Engineer: The target is a STAS domain-containing protein from Succinimonas, and the binder is an 88-residue minibinder.
Target sequence: MDITITENDTHTLMAVSGRIDAITSPDLDAKFNEYHENARKKAAKLPVVLDLSQAEYISSAGLRSVLKMAKTCNAEKNRLLICGIQPLVYEVFRISGFVSILTIVNTREDALAML
Starting binder, the first parent sequence: SDEEEFARAMRDFMRKVQDAKKGRGDKEDVKEALRKLRKFIQRFLLKYIEGEDDEDNDRLLDFIFDALDKFFDLFSSYDDLLEILDDQ

A model of the two together, with the target as the first chain:
């Protein structure tokens, strides 16, 4: 699993590739927590775009990491948008009931248009 | 408690799925049990996102995510569940 964080003037882009499972989700948690602490120090509360277009698999542990991200963003009154979810990964979100509680859009372009 | 309510809904759902897999149950019973379970999960998750940190909520969250693995296993082992979900 690889994670790239890119910050700019309008948003933070967090792009994830590979498998998000019990083995890799601690790395996702750590990367987001590192970003969040740095953003807090700078008093910068930009929307977060989580791009899952290269994420091929998500487990319940991965869903939990996404939930924690959503909670943290909500506490900061900051938006979390999730985009690019592949069909099989989307089924995990749908089966678990996550689709109705998250902001999910088709593409990165769609997410950026909502900013 | 919310934990007891979730556990009952999950056990009821699992029982009804097993009965249906063996030809002893009614798909409508599975459909209703799935609706109740997903509704509970959705309401709790939204409360969790919007609420403050709480040890009791963290424990229930652990319980729900442990149970979600079984939930996903059921969807892989009983083909009709995806069809039933689509009717939700």
């Amino acid at each position: 699993m690889d994670i790239t964080i890119t910050e700019n003037d309008t948003h933070t882009l967090m792009a994830v590739s590979g498998r998000i499972d019990a083995i890799t989700s601690p790395d996702l948690d750590a990367k987001f927590n590192e970003y969040h602490e740095n953003a807090r120090k700078k008093a910068a509360k930009l929307p977060v775009v989580l791009d899952l277009s290269q994420a091929e698999y998500i487990s319940s542990a991965g869903l939990r990491s996404v939930l924690k991200m959503a909670k943290t963003c909500n506490a900061e009154k900051n938006r979390l948008l999730i985009c690019g979810i592949q069909p099989l990964v989307y089924e995990v979100f749908r089966i678990s009931g996550f689709v109705s509680i998250l902001t999910i859009v088709n593409t990165r372009e769609d997410a950026l248009a909502m900013l | 408690s919310d934990e007891e309510e979730f556990a009952r809904a999950m056990r009821d759902f699992m029982r009804k799925v097993q009965d249906a897999k063996k030809g002893r149950g009614d798909k409508e019973d599975v459909k209703e049990a799935l609706r109740k379970l997903r509704k509970f999960i959705q309401r709790f998750l939204l409360k969790y996102i919007e609420g403050e940190d709480d040890e009791d909520n963290d424990r229930l969250l652990d319980f729900i995510f442990d149970a979600l693995d079984k939930f996903f296993d059921l969807f892989s082992s009983y083909d009709d569940l995806l069809e039933i979900l689509d009717d939700q």
The structures and the binding outcomes discussed here are all computed predictions, not measurements. The first edit is p.Phe72Trp, in helix 3 of the binder. What is the expected affinity change?

Analyst: A decrease, so the parent sequence stays as it is. In the parent, Phe72 packs against target Ser60, Leu63, Val92, Ile95 and Ser96. Trp72 keeps only Val92 and Ile95. Binder Arg38 also loses its side-chain hydrogen bond to the backbone of Ile95. Probably the larger indole fits this site less well than the phenyl ring.

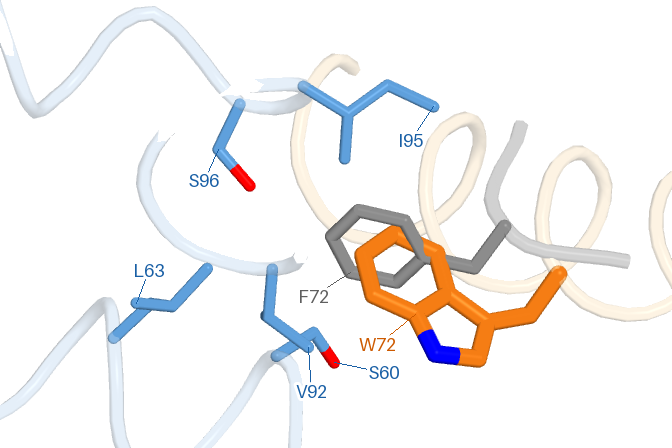
Close-up of p.Phe72Trp, with the old side chain in gray, the new one in orange and target residues Ser60, Leu63, Val92, Ile95 and Ser96 in blue. Here and below, any dashes link polar atoms that lie close in one sampled model; only those that persist from model to model count as bonds in the text.

Engineer: Next, p.Glu52Lys/Asp53Asn/Leu61Phe. The first two positions are in the loop after helix 2, the third in helix 3. Can this be regarded as beneficial for engagement of the target?

Analyst: No, it is predicted to be detrimental, and the parent is kept. Asp53 forms a salt bridge with target Lys71, which Asn53 cannot. Lys52 lies near the same lysine, now as a like charge. Phe61 keeps the Arg64 and Leu67 contacts of Leu61 and adds Lys68, yet Arg38 loses its hydrogen bonds to the backbone of Arg94 and Ile95. Weaker charge pairing at Lys71 may contribute, but the three edits cannot be separated.

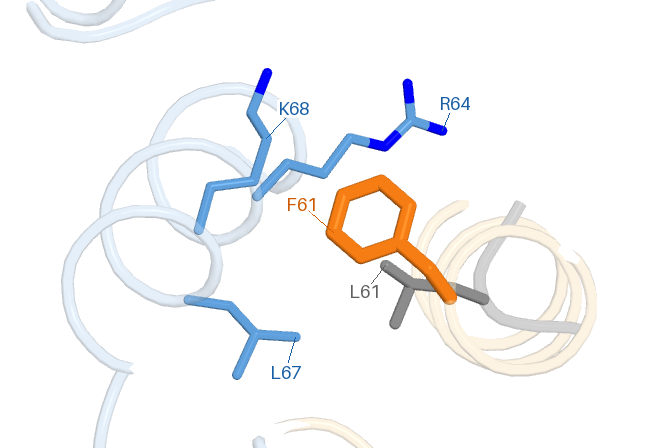
Close-up of p.Leu61Phe, with target Arg64, Leu67 and Lys68.

Engineer: Statement: p.Glu50Gln, at the end of helix 2, would impair recognition of the target. True?

Analyst: Not true; recognition is predicted to hold steady, and the parent is retained. Glu50 only grazes target Asn74, and so does Gln50. Losing a negative charge probably matters little where the contact is this slight and the neighbor is uncharged.

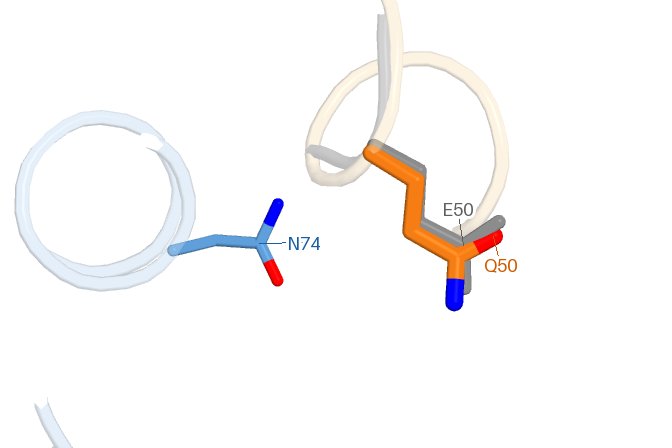
Close-up of p.Glu50Gln beside target Asn74.

Engineer: Now p.Phe71His, in helix 3. What change in affinity is expected?

Analyst: A decrease; the parent does not change. Phe71 packs on target Ile95, while His71 has no lasting contact with the target. Binder Gln42 also comes away from Gly97, Asp53 loses its salt bridge with Lys71, and Phe72 no longer packs on Ser60. The likely reason is that histidine is more polar than phenylalanine and suits a greasy isoleucine less well.

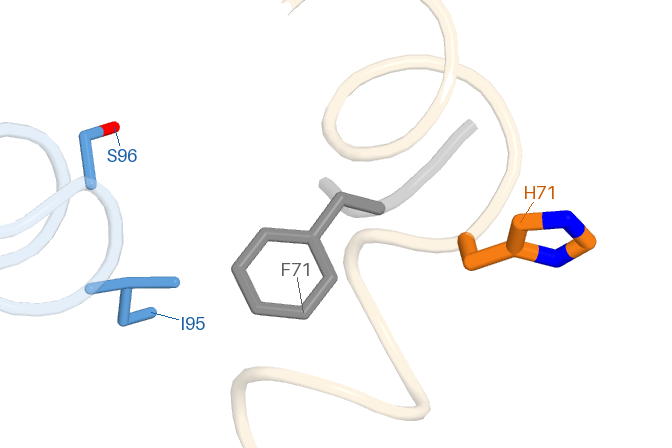
Close-up of p.Phe71His, with target Ile95 and Ser96.

Engineer: p.Leu68Phe is also in helix 3. Is it beneficial for engagement?

Analyst: Yes, it is predicted to be beneficial, and Phe68 is carried into the parent sequence. Leu68 makes only light contact with target Ser60 and Ser96. Phe68 packs firmly on both and reaches Phe98 as well. The larger aromatic side chain presumably offers more surface here, including to another aromatic ring.

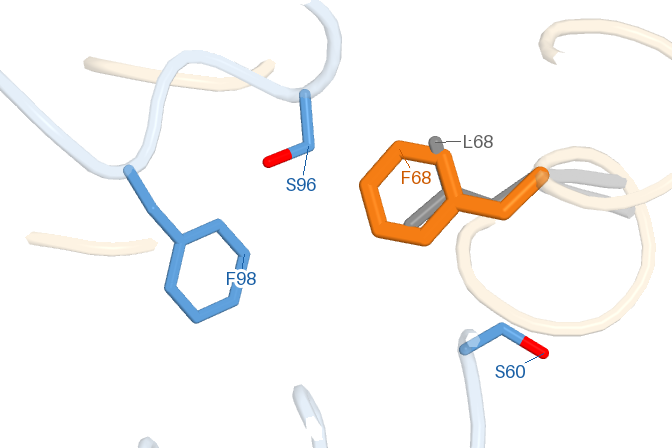
Close-up of p.Leu68Phe, with target Ser60, Ser96 and Phe98.

Engineer: Statement: in that new parent, p.Phe75Val, again in helix 3, would impair recognition. True?

Analyst: True, recognition is predicted to be impaired, and Phe75 stays. Phe75 packs on target Ile95; Val75 has no steady partner. Nearby, Phe68 loses Ser60, Phe72 loses Ser96 and Gln42 loses Gly97. Valine is probably too small to fill the space the ring occupied.

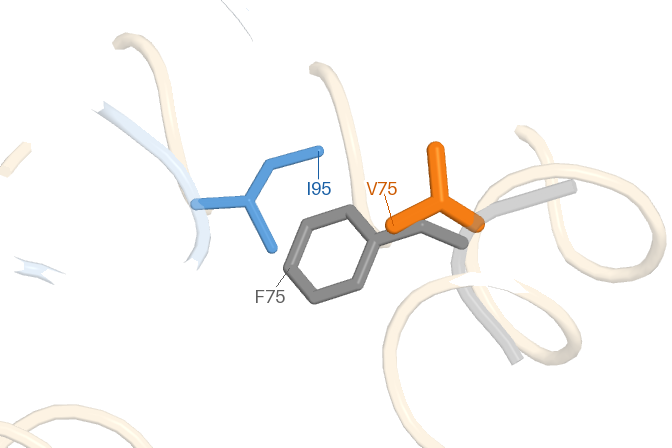
Close-up of p.Phe75Val beside target Ile95.

Engineer: p.Leu34Tyr/Asp86Ala pairs a helix 2 position with one in the loop near the C-terminus. What is the expected affinity change?

Analyst: An increase, so both edits enter the parent sequence. Leu34 has no steady target contact. Tyr34 packs on Ile95, and its side chain hydrogen-bonds to the backbone of Arg94 and Ile95. Against that, Ala86 gives up the salt bridge Asp86 made with Arg94, and Arg38 loses its hydrogen bond to the Arg94 backbone. The backbone of Leu85 gains one to Arg94. The new tyrosine contacts plausibly outweigh the losses, though the pair was not split.

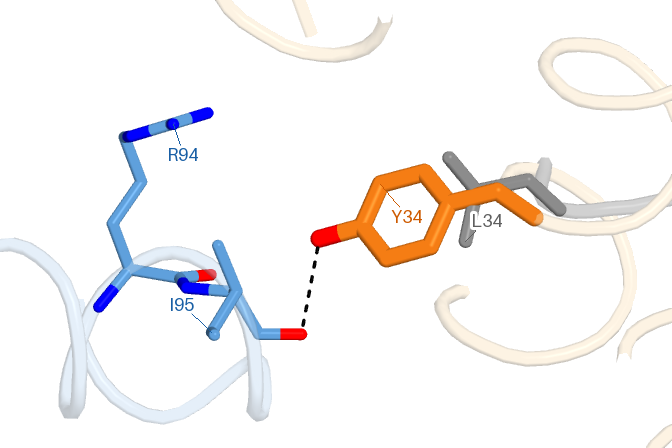
Close-up of p.Leu34Tyr, with target Arg94 and Ile95.

Engineer: Can p.Tyr48Phe, in helix 2, be regarded as beneficial?

Analyst: No, it is predicted to be inconsequential, and Tyr48 remains in the parent. Both side chains pack on target Leu67 and Lys71, and in both cases the backbone of residue 48 hydrogen-bonds to Lys71. The ring appears to do the work here, with the hydroxyl adding little.

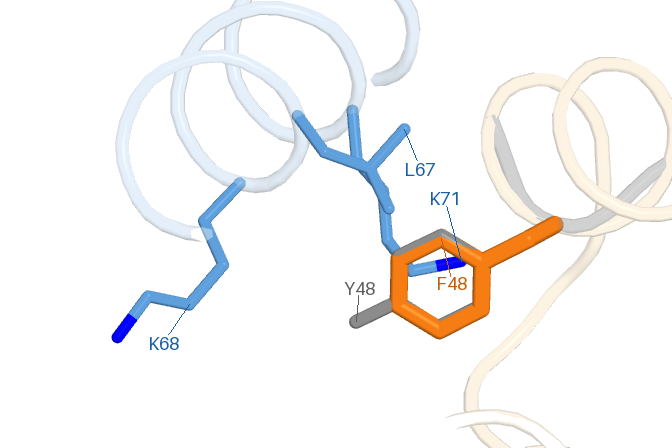
Close-up of p.Tyr48Phe, with target Leu67, Lys68 and Lys71.

Engineer: Statement: p.Tyr34Arg/Leu85Glu/Gln88Asn, in helix 2, helix 4 and the C-terminal loop, would impair recognition. True?

Analyst: True, and the predicted impairment is large. The parent is unchanged. Arg34 loses the packing on Ile95 and the hydrogen bonds to the backbone of Arg94 and Ile95. Glu85 loses its own backbone hydrogen bond to Arg94, and Asn88 drops a slight touch on the same residue. Phe68, Phe71 and Phe72 each give up a contact too. Placing a positive charge at 34, close to Arg94, is a likely problem, but no single edit can be blamed.

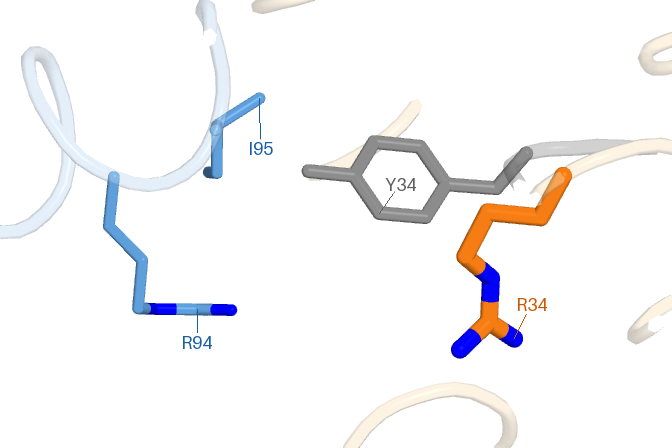
Close-up of p.Tyr34Arg, with target Arg94 and Ile95.

Engineer: p.Glu50Ser/Phe65Asp changes the end of helix 2 and the middle of helix 3. What affinity change is expected?

Analyst: None to speak of, so the parent stands. Ser50 still only brushes Asn74. The surprise is position 65: Phe65 packs on target Ser60, Leu63, Arg64, Leu67 and Phe98, whereas Asp65 contacts Arg64 alone, through packing and a salt bridge. Asp62 loses its own salt bridge with Arg64, and Asp53 loses the one with Lys71. Leu46 gains Ile101 and Ile64 gains Leu67. The new charge pair may offset some of the lost packing, but the contacts do not fully account for so even a result.

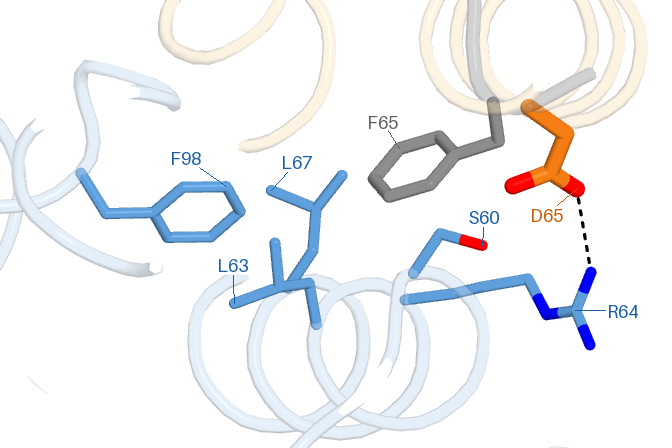
Close-up of p.Phe65Asp, with target Ser60, Leu63, Arg64, Leu67 and Phe98.

Engineer: Is p.Gln42Asn/Phe65Leu, in helices 2 and 3, beneficial for engagement?

Analyst: No, it is predicted to be detrimental, and neither edit is kept. Asn42 preserves the hydrogen bond to target Ser100 but no longer packs on Gly97. Leu65 keeps Ser60, Leu63 and Arg64 while losing Leu67 and Phe98. Both new side chains are smaller, which probably costs contact, though the share of each edit is unknown.

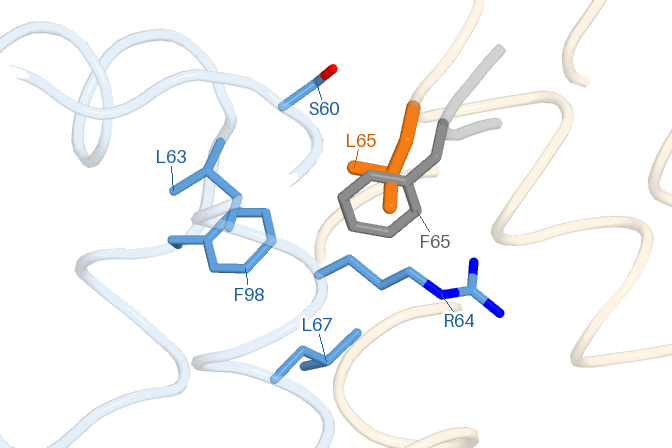
Close-up of p.Phe65Leu, with target Ser60, Leu63, Arg64, Leu67 and Phe98.

Engineer: Statement: p.Leu85Phe, in helix 4, would impair recognition. True?

Analyst: True, and by a wide margin in the predictions; Leu85 stays. Locally nothing looks wrong: the backbone hydrogen bond to target Arg94 survives, and Phe85 adds packing on Ile95. The losses are elsewhere, as Phe68 leaves Ser60 and Phe72 leaves Leu63 and Ser96. The bulkier side chain may be crowding the neighboring aromatics.

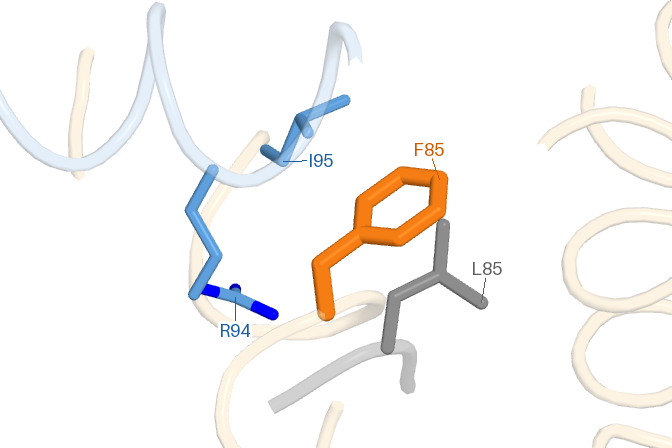
Close-up of p.Leu85Phe, with target Arg94 and Ile95.

Engineer: p.Arg38Val/Gln42Glu/Phe44Ala places three edits in helix 2. What is the expected affinity change?

Analyst: An increase, and all three edits join the parent sequence. Glu42 repeats what Gln42 does, packing on Gly97 and hydrogen-bonding to Ser100. Val38 lightly touches Ile95, Ser96 and Gly97, where Arg38 only touches Gly97. Residue 44 has no steady target contact before or after. Leu46 gains Ile101, while Leu61 loses its packing on Arg64 and Leu67, and Asp69 its hydrogen bond to Ser60. Removing a positive charge from the neighborhood of Arg94 may help, but the contacts explain the gain only in part, and it belongs to the trio.

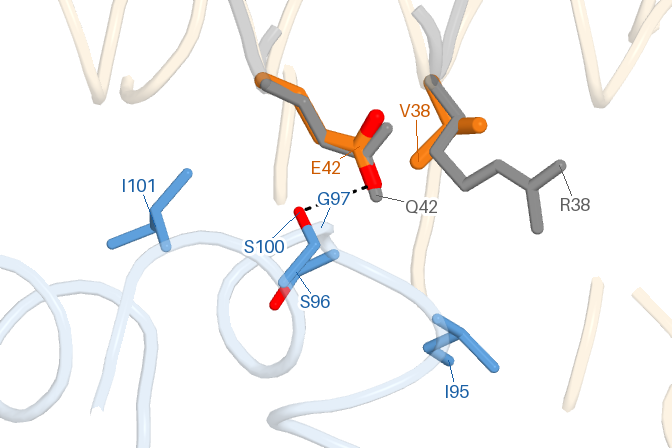
Close-up of p.Arg38Val and p.Gln42Glu, with target Ile95, Ser96, Gly97, Ser100 and Ile101.

Engineer: With those in place, can p.Leu61Val/Phe75Val, both in helix 3, be regarded as beneficial?

Analyst: No, it is predicted to be detrimental, and the parent holds. Val61 touches Arg64 and Leu67 as lightly as Leu61 does, and Val75 still packs on Ile95. Asp69 regains its hydrogen bond to Ser60, but Asp53 loses its salt bridge with Lys71. Two smaller hydrophobic side chains may simply bury less surface; the contact changes alone do not settle it.

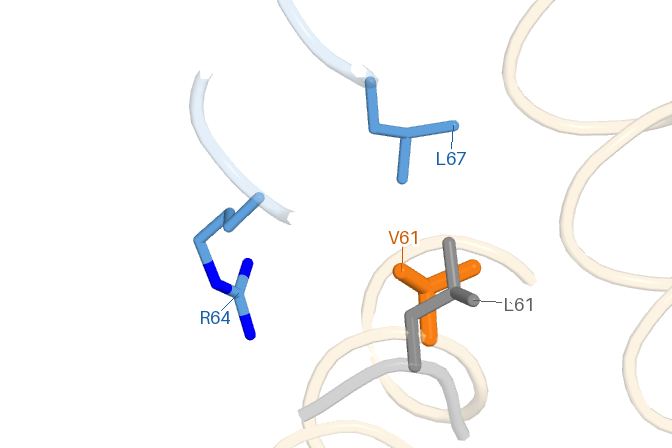
Close-up of p.Leu61Val, with target Arg64 and Leu67.

Engineer: Statement: p.Leu46Met/Leu82Ala, in helices 2 and 4, would impair recognition. True?

Analyst: True, recognition is predicted to be impaired, and both leucines remain. Met46 still packs on target Ile101. Ala82 keeps a faint touch on Arg94 but loses those on Glu91 and Ile95. Tyr34 also loses its hydrogen bond to the Ile95 backbone, and Asp53 its salt bridge with Lys71. Alanine's small size is a possible cause, though the edits were not tested apart.

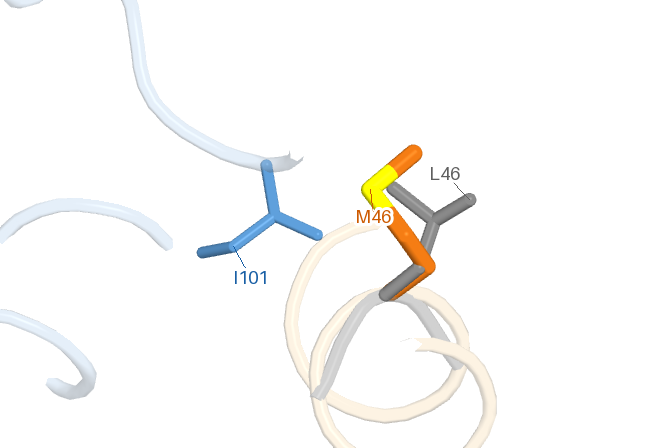
Close-up of p.Leu46Met beside target Ile101.

Engineer: p.Leu45Asn/Ile49Gln/Phe71Tyr alters two helix 2 positions and one in helix 3. What affinity change is expected?

Analyst: A large decrease; the parent is kept. The model cannot place this variant reliably on the target, so its new contacts cannot be read. In the parent, Leu45 packs on Leu67, Phe98 and Ile101, Ile49 on Leu67, Ala70 and Asn74, and Phe71 on Ile95. Putting polar side chains into this largely hydrophobic patch is the likely fault, without showing which edit matters most.

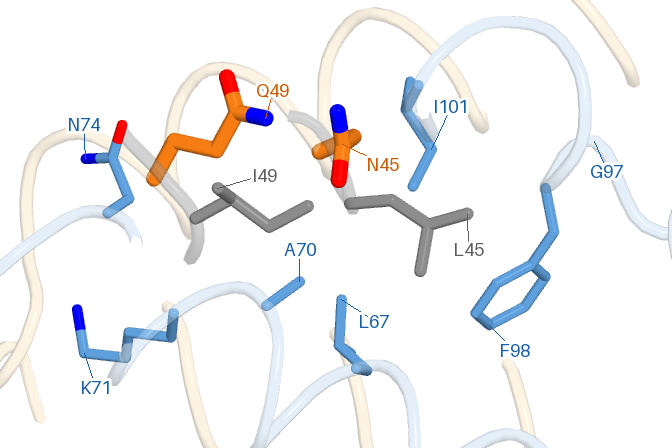
Close-up of p.Leu45Asn and p.Ile49Gln, laid onto the earlier design's pose, with target Leu67, Ala70, Lys71, Asn74, Gly97, Phe98 and Ile101.

Engineer: Is p.Phe65Leu/Phe71Leu, in helix 3, beneficial?

Analyst: No, it is predicted to be detrimental, and both phenylalanines stay. Leu65 holds on to Arg64 but loses Ser60, Leu63, Leu67 and Phe98. Leu71 still packs on Ile95. Leu61 gains Leu67 and Phe68 gains Leu63, apparently without making up the difference. The loss of two aromatic rings probably reduces the packing surface.

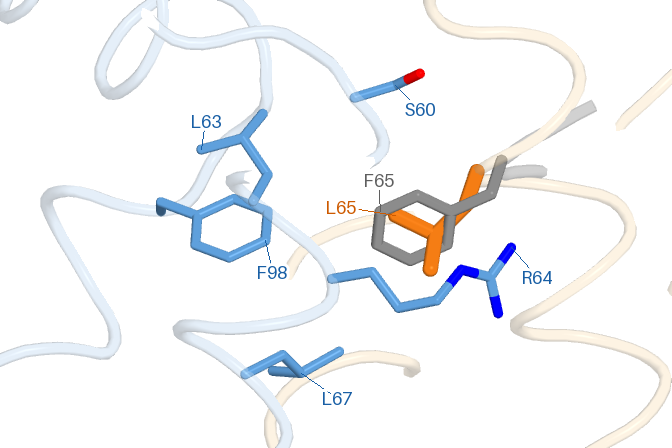
Close-up of p.Phe65Leu, with target Ser60, Leu63, Arg64, Leu67 and Phe98.

Engineer: p.Leu85Phe comes up again, now in the parent with Val38, Glu42 and Ala44. Statement: it would impair recognition. True?

Analyst: True, and the predicted impairment is again large, so Leu85 stays. Phe85 once more keeps the backbone hydrogen bond to Arg94 and adds Ile95. Asp69 gains a hydrogen bond to Ser60, and binder Tyr78 gains contact with target Tyr57. Still, Phe68 loses Ser60, and Phe72 loses Ile95 and Ser96. Crowding by the larger ring remains a reasonable inference.

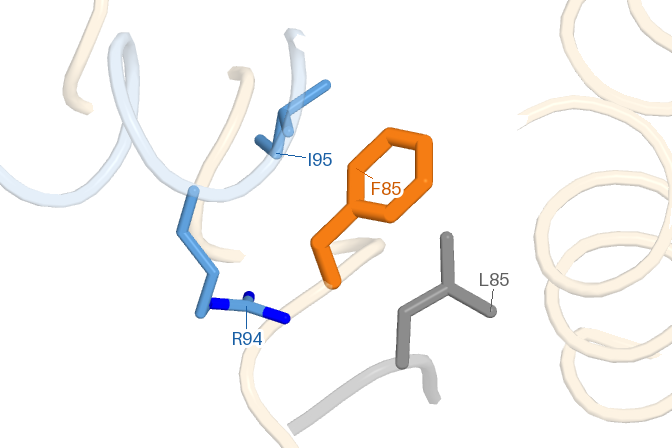
Close-up of p.Leu85Phe in the later parent, with target Arg94 and Ile95.

Engineer: And p.Tyr48Ile/Leu85Asp, in helices 2 and 4? What is the expected affinity change?

Analyst: A large decrease, and the parent is unchanged. Ile48 keeps the backbone hydrogen bond to Lys71 but loses the packing on Leu67 and Lys71. Asp85 loses the backbone hydrogen bond to Arg94, and Tyr34 loses its bond to the Ile95 backbone. Losing the ring at 48 and placing a charge at 85 may both hurt; their shares are unresolved.

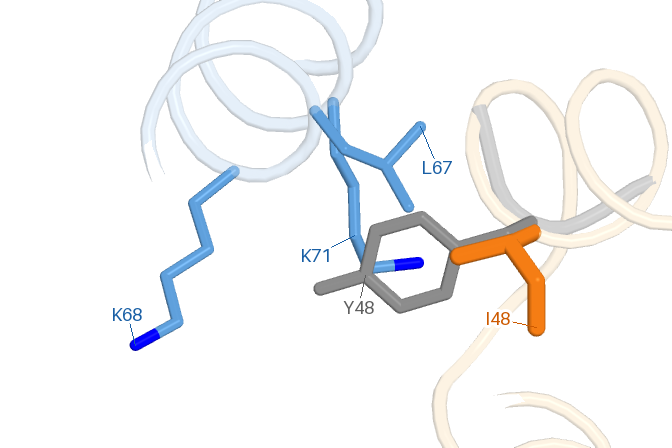
Close-up of p.Tyr48Ile, with target Leu67, Lys68 and Lys71.

Engineer: Which design finishes as the best?

Analyst: The parent that carries Tyr34, Val38, Glu42, Ala44, Phe68 and Ala86. It is predicted to bind far better than the starting binder.
Final binder: SDEEEFARAMRDFMRKVQDAKKGRGDKEDVKEAYRKLVKFIERALLKYIEGEDDEDNDRLLDFIFDAFDKFFDLFSSYDDLLEILADQ

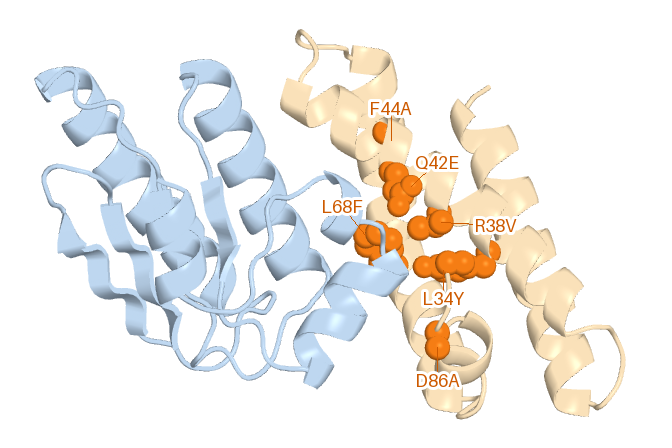
The whole final complex, with the target in pale blue, the binder in pale orange and the side chains that differ from the start as orange spheres.

Engineer: What does this target want from a binder?

Analyst: The predictions favor an aromatic cluster on helix 3 around target Ile95. Phe71, Phe72 and Phe75 are best left as phenylalanine: histidine at 71, tryptophan at 72 and valine at 75 each look worse on their own. Phe68 extends the cluster to Ser60, Ser96 and Phe98.

On helix 2, Leu45 and Ile49 should probably stay hydrophobic against Leu67 and its neighbors. Position 48 accepts tyrosine or phenylalanine equally, and isoleucine is doubtful. Tyr34 looks valuable for combining packing with a hydrogen bond to the target's backbone, and arginine there is best avoided. Glu42 serves well beside Gly97 and Ser100.

Leu85 should remain leucine. Phenylalanine is predicted to do great harm there in two different parents, and acidic residues appear only in variants that do badly.

Some positions are less clear. Residue 50 is tolerant. Residue 65 takes aspartate without apparent cost in one pair, yet leucine there appears only in weaker pairs. Asp53 can pair with Lys71, but that salt bridge comes and goes even in variants that hold steady, so it looks helpful rather than essential.